# Shaping a minibinder for Stage V sporulation protein S

How does a binder grip a surface that offers small hydrophobic side chains, exposed backbone and charges of both signs? Stage V sporulation protein S from Chloroflexota poses this problem with a helical face rich in alanine and glycine, bordered by arginine and glutamate. All structures and outcomes described here come from computational prediction, not from experiment.

Target sequence: MAELIKVSGQSRSTAVAGAIAGVMREHGYAEIQAIGASAINQAIKAVTIARGYLEQDGIDLVLVPSFIDVEIEGSERTAVRFAVFRRPPTLKAPTNGKVVGQVAAAL

Starting binder, 89 residues: SWAYEPTDKDREIADKVILKNGVDLKKYDVKITGIRLRMKDDDGNDAYVKVFAFKFIDEDGNEQEWVLSLLQTLDGKTLRIYLYVIPVQ

Modelled complex:
Amino acid sequence: MAELIKVSGQSRSTAVAGAIAGVMREHGYAEIQAIGASAINQAIKAVTIARGYLEQDGIDLVLVPSFIDVEIEGSERTAVRFAVFRRPPTLKAPTNGKVVGQVAAAL
Amino acid sequence: SWAYEPTDKDREIADKVILKNGVDLKKYDVKITGIRLRMKDDDGNDAYVKVFAFKFIDEDGNEQEWVLSLLQTLDGKTLRIYLYVIPVQ
């Protein structure tokens, strides 16, 4: 099991994407929590970028959002949870606009 | 938390790997953002996924972002390294 990935509007989508990619390689399932429009935007961008990172691994992603209530400092807030799964080969998906990167294998 | 600081070993790995790819981070004022997540590997052992974004202005004045991801055992053995270069649009 992997820790919940919490995203803020100040999170860097490229780094969040790295975290998503790492979890998806080793566990095959990730959860992302975002509160508010800016955080949700960064989370969706991060999943999109992670598709690029994972292309070389033969892994693609699907995203299922849901509303959840979370408690922040005694107050209940509504967040969006993104459940991230590996895309099954029977589910068609459009090609991604690629993020160019370098990948180094394990030492 | 996105405030995770690289260990001395993490930074040594980053400097070495990124230098092999043509960038000497020591030459720049680098802003670092990091996260560490704990997870189970395929064998059921605990591991860390660590991700660092290195952001700097290169010698030509262009903004650069290099993203390093490490898979490590809890005692600090690095199992996998991934490096991504984000081009300026």

Each design is compared with the baseline, the best binder up to that point. Residues belong to the binder unless marked as the target's.

## 1. What do T33Q, E65L, S69Y and I81F do together?

Result: Predicted affinity is far lower, and no reliable pose emerges. In the baseline, Glu65 on strand 3 forms a salt bridge with target Arg12 and a hydrogen bond with target Thr14, neither possible for leucine. Ile81 rests against target Leu107, while Thr33 and Ser69 only graze the target. Lost polar contacts or added bulk could be responsible.

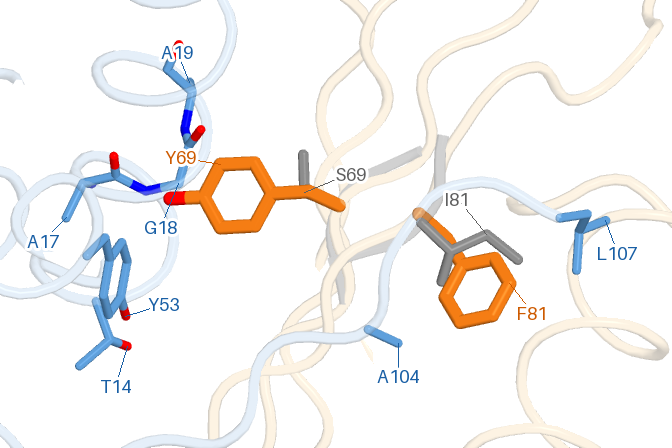
I81F and S69Y overlaid on the baseline pose near target Gly18 and Leu107, with old side chains gray, new ones orange and target residues blue. Throughout, dashed lines are the polar contacts of just the one model drawn; some don't hold up in repeat predictions, and the text doesn't count them.

## 2. How does W2Y fare?

Result: This mutation alone gives much lower predicted affinity. Trp2, in a loop, lies against target Ala15 and Val16 and hydrogen-bonds to the backbone of target Lys6. Tyrosine's smaller ring may not manage both jobs, though the variant's placement is too uncertain to tell.

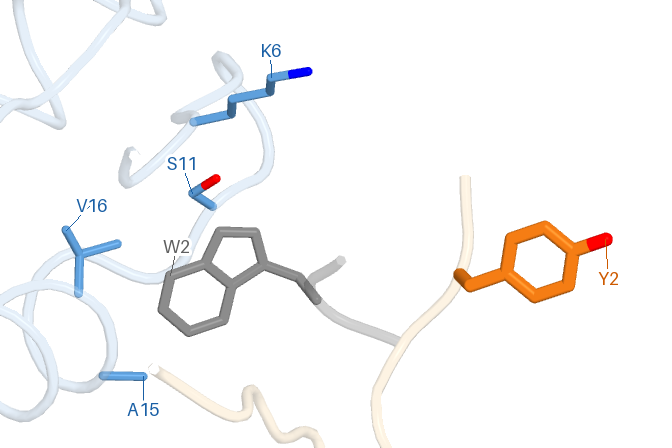
W2Y overlaid on the baseline pose near target Lys6, Ala15 and Val16.

## 3. What follows from E65Q, I81V, L83Y and I86W?

Result: Predicted affinity falls sharply, leaving no dependable pose. Glutamine removes the charge that pairs Glu65 with target Arg12. On strand 4, valine offers target Leu107 less surface, tyrosine enlarges a residue backbone-bonded to target Val103, and tryptophan may crowd Ile86's place against target Thr14 and Tyr53. These effects cannot be separated.

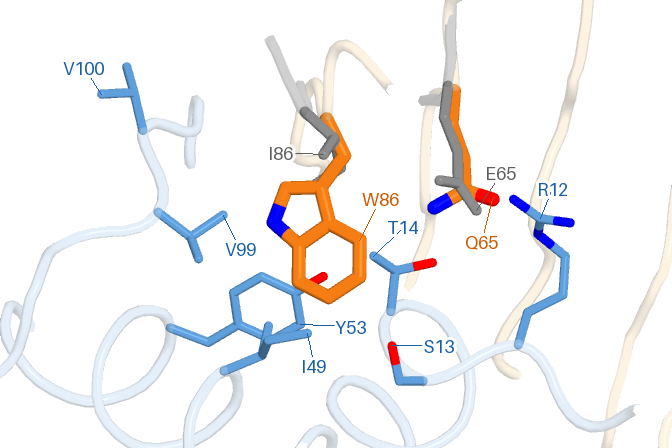
I86W and E65Q overlaid on the baseline pose near target Arg12, Thr14 and Tyr53.

## 4. What happens with V67Y, L71K, L79D and I81Y?

Result: The design has far lower predicted affinity and no clear binding position. Baseline Val67, Leu71 and Ile81 contact target Thr14, Glu26 and Leu107 respectively, while Leu79 brushes the target's C-terminus. Replacing these aliphatic side chains with charges and large rings plausibly spoils the fit.

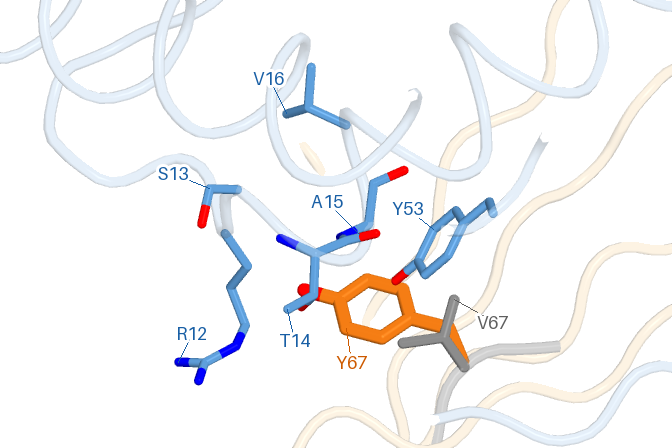
V67Y overlaid on the baseline pose near target Thr14 and Tyr53.

## 5. How do N21S and L37S compare with the baseline?

Result: Predicted affinity is much lower, with the pose unresolved. Leu37 on strand 1 sits against target Ile5, whereas Asn21 on helix 1 makes no lasting target contact. Losing leucine's hydrophobic surface is the likelier cause, although an effect on the helix remains possible.

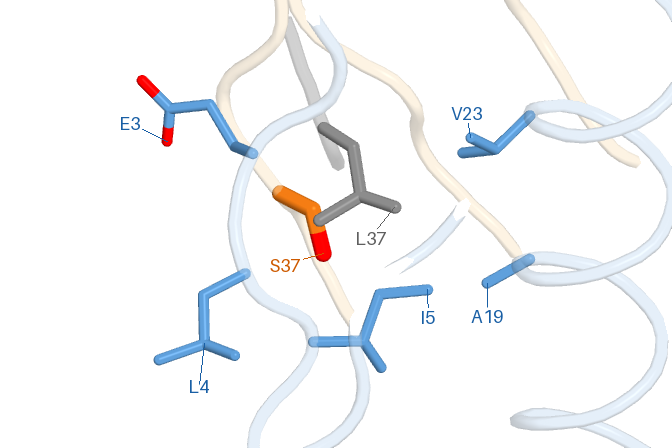
L37S beside target Ile5, Ala19 and Val23.

## 6. What do R38G, E65K, Y82F and L83P change?

Result: Together they lower predicted affinity greatly, and no trustworthy complex is modelled. Lysine puts a like charge where Glu65 pairs with target Arg12. Glycine may loosen, and proline break, the backbone pairing of Arg38 with target Glu3 and of Leu83 with target Val103. Tyr82, against target Arg25, also loses its hydroxyl.

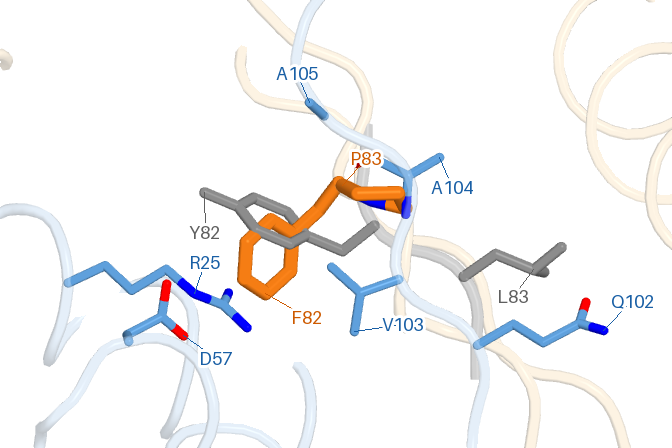
Y82F and L83P overlaid on the baseline pose near target Arg25 and Val103.

## 7. What is the effect of M39W and L79V?

Result: Predicted affinity drops steeply. Met39 on strand 1 fits among target Ala2, Val23 and Glu26, while Leu79 hardly reaches the target. A rigid indole may not fit where flexible methionine does, but there is no reliable pose to confirm this.

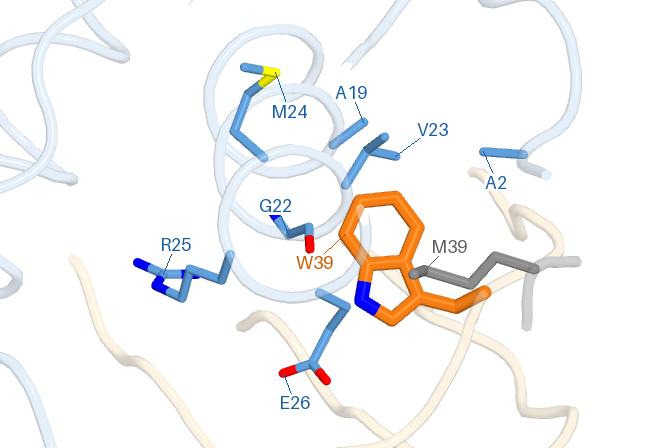
M39W overlaid on the baseline pose near target Ala2, Val23 and Glu26.

## 8. How does N21S fare alongside Y84I?

Result: The pair yields far lower predicted affinity and an uncertain pose. Tyr84 hydrogen-bonds to target Arg25 and leans on target Tyr53, and isoleucine has neither its hydroxyl nor its ring. That loss is a plausible cause, though N21S, at a position without steady target contact, is never tested alone.

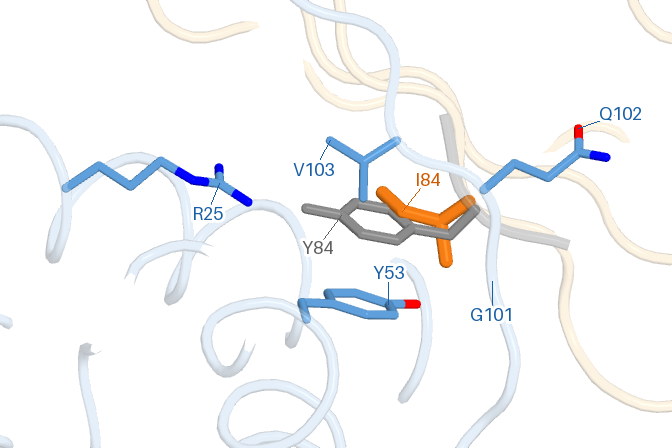
Y84I overlaid on the baseline pose near target Arg25 and Tyr53.

## 9. What comes of W2E, L37M, I81P and V85I?

Result: Predicted affinity is far lower, and the binder cannot be placed with confidence. Glutamate removes the ring covering target Ala15 and Val16, and proline may distort strand 4 beside target Leu107. Changes to Leu37, against target Ile5, and Val85, skimming target Val100 and Gly101, could also contribute.

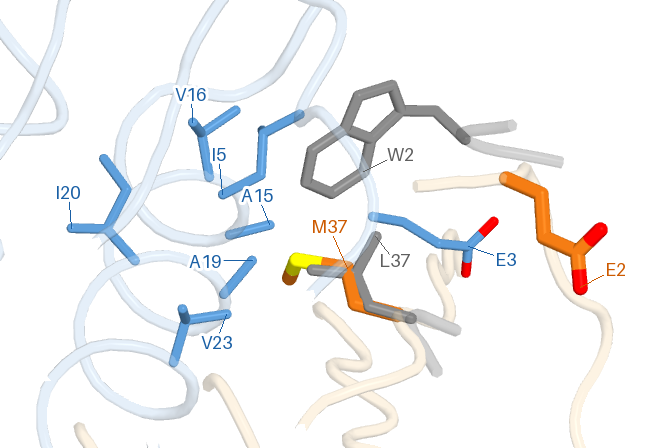
L37M and W2E overlaid on the baseline pose near target Ile5, Ala15 and Val16.

## 10. What does K40M do alone?

Result: It lowers predicted affinity sharply and leaves the pose undetermined. Lys40 on strand 1 pairs with target Met1 through backbone atoms, which methionine also has. The contacts do not explain this outcome.

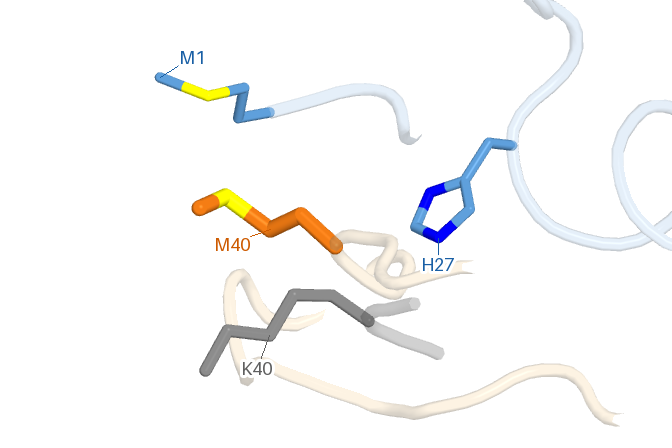
K40M beside target Met1 and His27.

## 11. How does L37I compare with the baseline?

Result: Predicted affinity is far higher, and this design becomes the baseline. Ile37 keeps leucine's contact with target Ile5 and adds target Val23. Ile35 takes over target Ala15 and Val16 from Trp2, which shifts to target Ser8, and Val67 loses contact with target Thr14. Beta-branched isoleucine favors strands, so it may steady strand 1 as well as improve the hydrophobic fit.

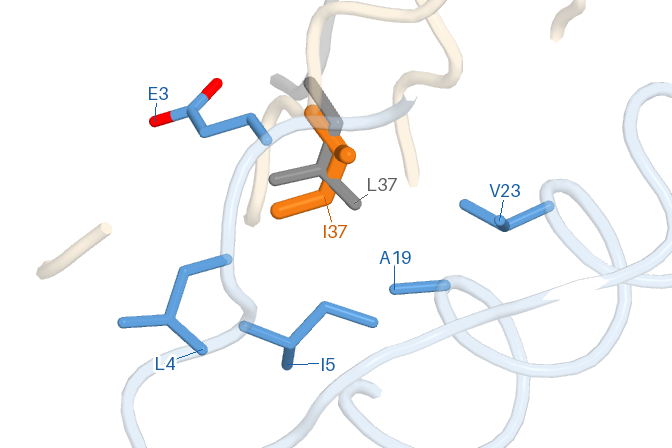
L37I beside target Ile5, Ala19 and Val23.

## 12. What happens with R38F?

Result: Predicted affinity is much lower than in the new baseline, with no credible pose. Arg38 hydrogen-bonds to target Glu3 through its backbone, so those bonds alone do not explain the loss. Its positive charge may help near that glutamate.

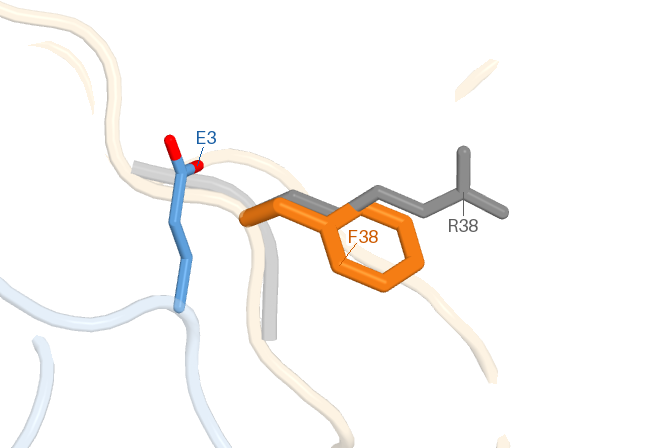
R38F overlaid on the baseline pose near target Glu3.

## 13. What do M39E and L83F do together?

Result: They give far lower predicted affinity and no settled pose. Met39 touches target Ala2, Val23 and Glu26, so glutamate would probably meet both nonpolar surface and a like charge. Leu83 only skims target Ala104 to Ala106 in this baseline, but its replacement may share responsibility.

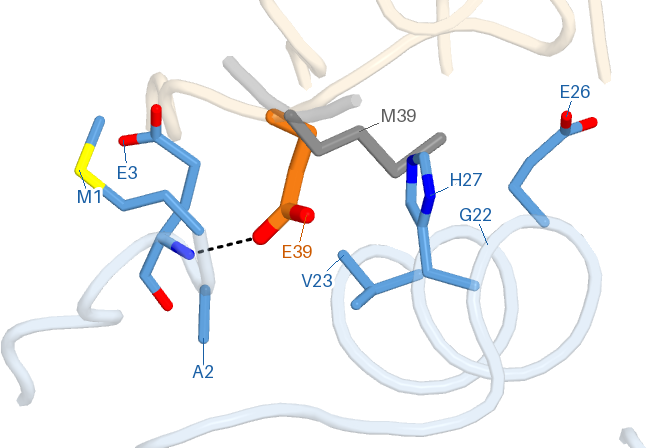
M39E beside target Ala2, Val23 and Glu26.

## 14. What follows from W2S and K55D?

Result: Predicted affinity is higher, and both mutations join the baseline. On strand 2, Lys55 holds a positive charge close to target Arg12, whereas Asp55 forms a salt bridge with it. Ser2 gives up tryptophan's contact with target Ser8 and finds no steady replacement. Turning repulsion into attraction probably drives the gain, and Trp2 may be dispensable now that Ile35 covers its former patch, but neither mutation is isolated.

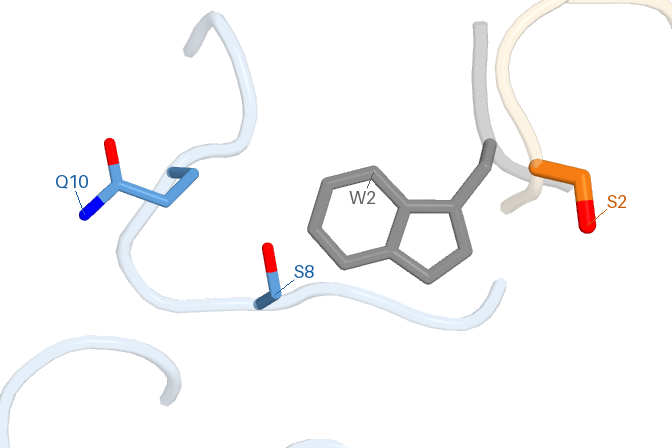
W2S beside target Ser8 and Gln10.

## 15. What is the effect of S2W and I37L?

Result: Restoring these starting residues lowers predicted affinity, so the baseline stands. Unlike serine, Trp2 contacts target Ile5 and Lys6. Leu37 keeps target Glu3 and Ile5 but trades target Val23 for Ala19. Read with design 11, this suggests that isoleucine suits position 37 better and that tryptophan does not compensate.

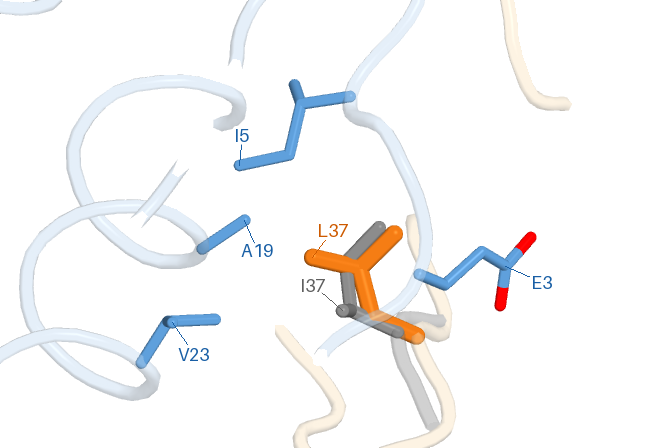
I37L beside target Glu3, Ile5, Ala19 and Val23.

## 16. What do D42R, V49L, A53V and I86H change?

Result: Predicted affinity rises, and all four are carried forward. In a loop, Asp42 meets target Glu26 through the backbone, while Arg42 adds packing and a salt bridge. On strand 2, Leu49 keeps target Gly22 and reaches target Ala19, and Val53 presses on target Arg12, Thr14 and Ala15, where alanine makes only glancing contact. Slightly larger side chains plausibly fill the space above the helix's small residues.

His86 retains isoleucine's contacts with target Thr14 and Tyr53, reaches target Val100 and Gly101, and hydrogen-bonds to target Tyr53 and the backbone of target Val100. Elsewhere, Arg80 gains a salt bridge with target Glu26, Ile81 pairs backbones with target Leu107, and Tyr82 meets target Ala106. Ile35 loses target Val16 and Ile37 loses target Val23. No single mutation can take the credit.

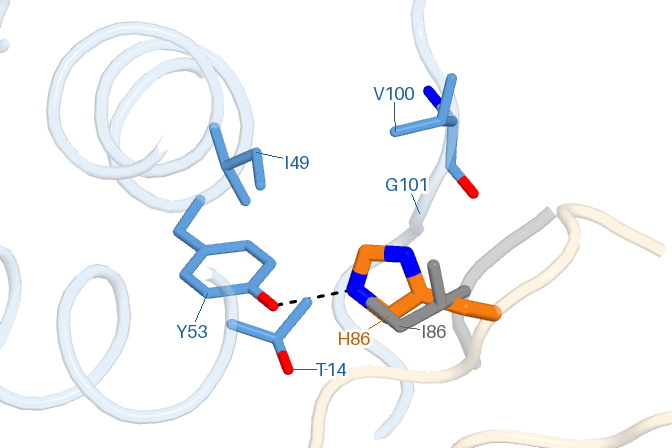
I86H beside target Thr14, Tyr53, Val100 and Gly101.

## 17. How does K40L fare?

Result: Predicted affinity is about the same, so Lys40 stays. Leucine preserves the backbone hydrogen bonds to target Met1 and His27 and adds packing against that methionine, without evident benefit. The contrast with K40M may reflect the different side chain or a more tolerant baseline.

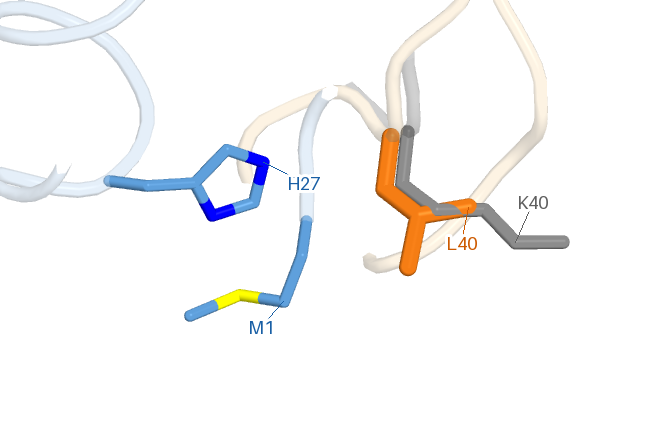
K40L beside target Met1 and His27.

## 18. What does R42Y do alone?

Result: It leaves predicted affinity essentially unchanged, and Arg42 is kept. Tyrosine retains the backbone hydrogen bond to target Glu26 but loses the packing and salt bridge. That bridge therefore seems unlikely to explain much of the gain in design 16.

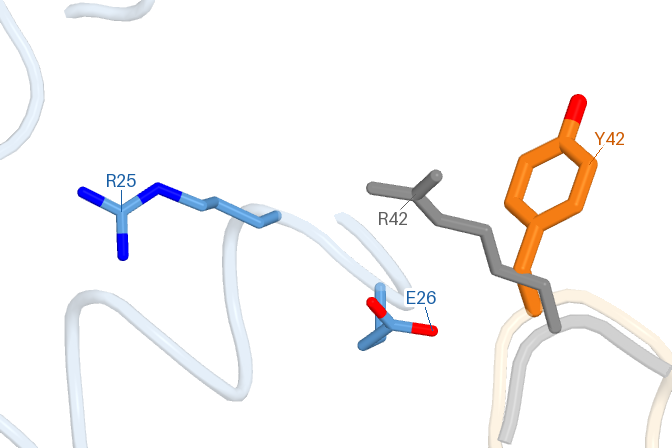
R42Y beside target Arg25 and Glu26.

## The final design

Design 16 is the best overall, with far higher predicted affinity than the start and a confidently modelled interface. It carries W2S, L37I, D42R, V49L, A53V, K55D and I86H.

Final sequence: SSAYEPTDKDREIADKVILKNGVDLKKYDVKITGIRIRMKDRDGNDAYLKVFVFDFIDEDGNEQEWVLSLLQTLDGKTLRIYLYVHPVQ

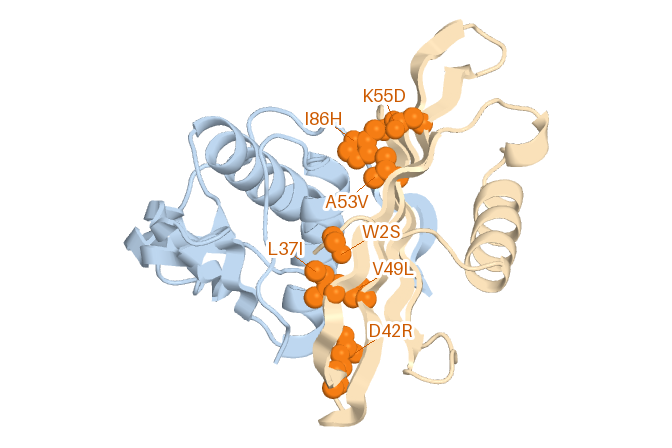
The whole final complex, with the target pale blue, the binder pale orange and side chains that differ from the start as orange spheres.

## What this target wants from a binder

The predictions favor a sheet that lays moderately sized hydrophobic side chains against the target's helical face and N-terminal segment. Isoleucine at position 37 has the clearest support, accompanied by Ile35, Met39, Leu49, Val51 and Val53. Near target Arg12, they favor acidic residues at positions 55 and 65. Tyr84 and His86 supply rings that both pack and hydrogen-bond around target Arg25 and Tyr53.

They also favor backbone pairing with both ends of the target, through positions 38 and 40 on strand 1 and positions 81, 83 and 85 on strand 4. Side chains can matter even there: arginine is strongly preferred to phenylalanine at 38, although the final design tolerates leucine at 40, as well as tyrosine at loop position 42.

The predictions argue against proline in strand 4, loss of the acid at 65 or the ring at 84, serine at 37, and tryptophan or glutamate at 39. These warnings remain inferences, because each comes from designs with several mutations.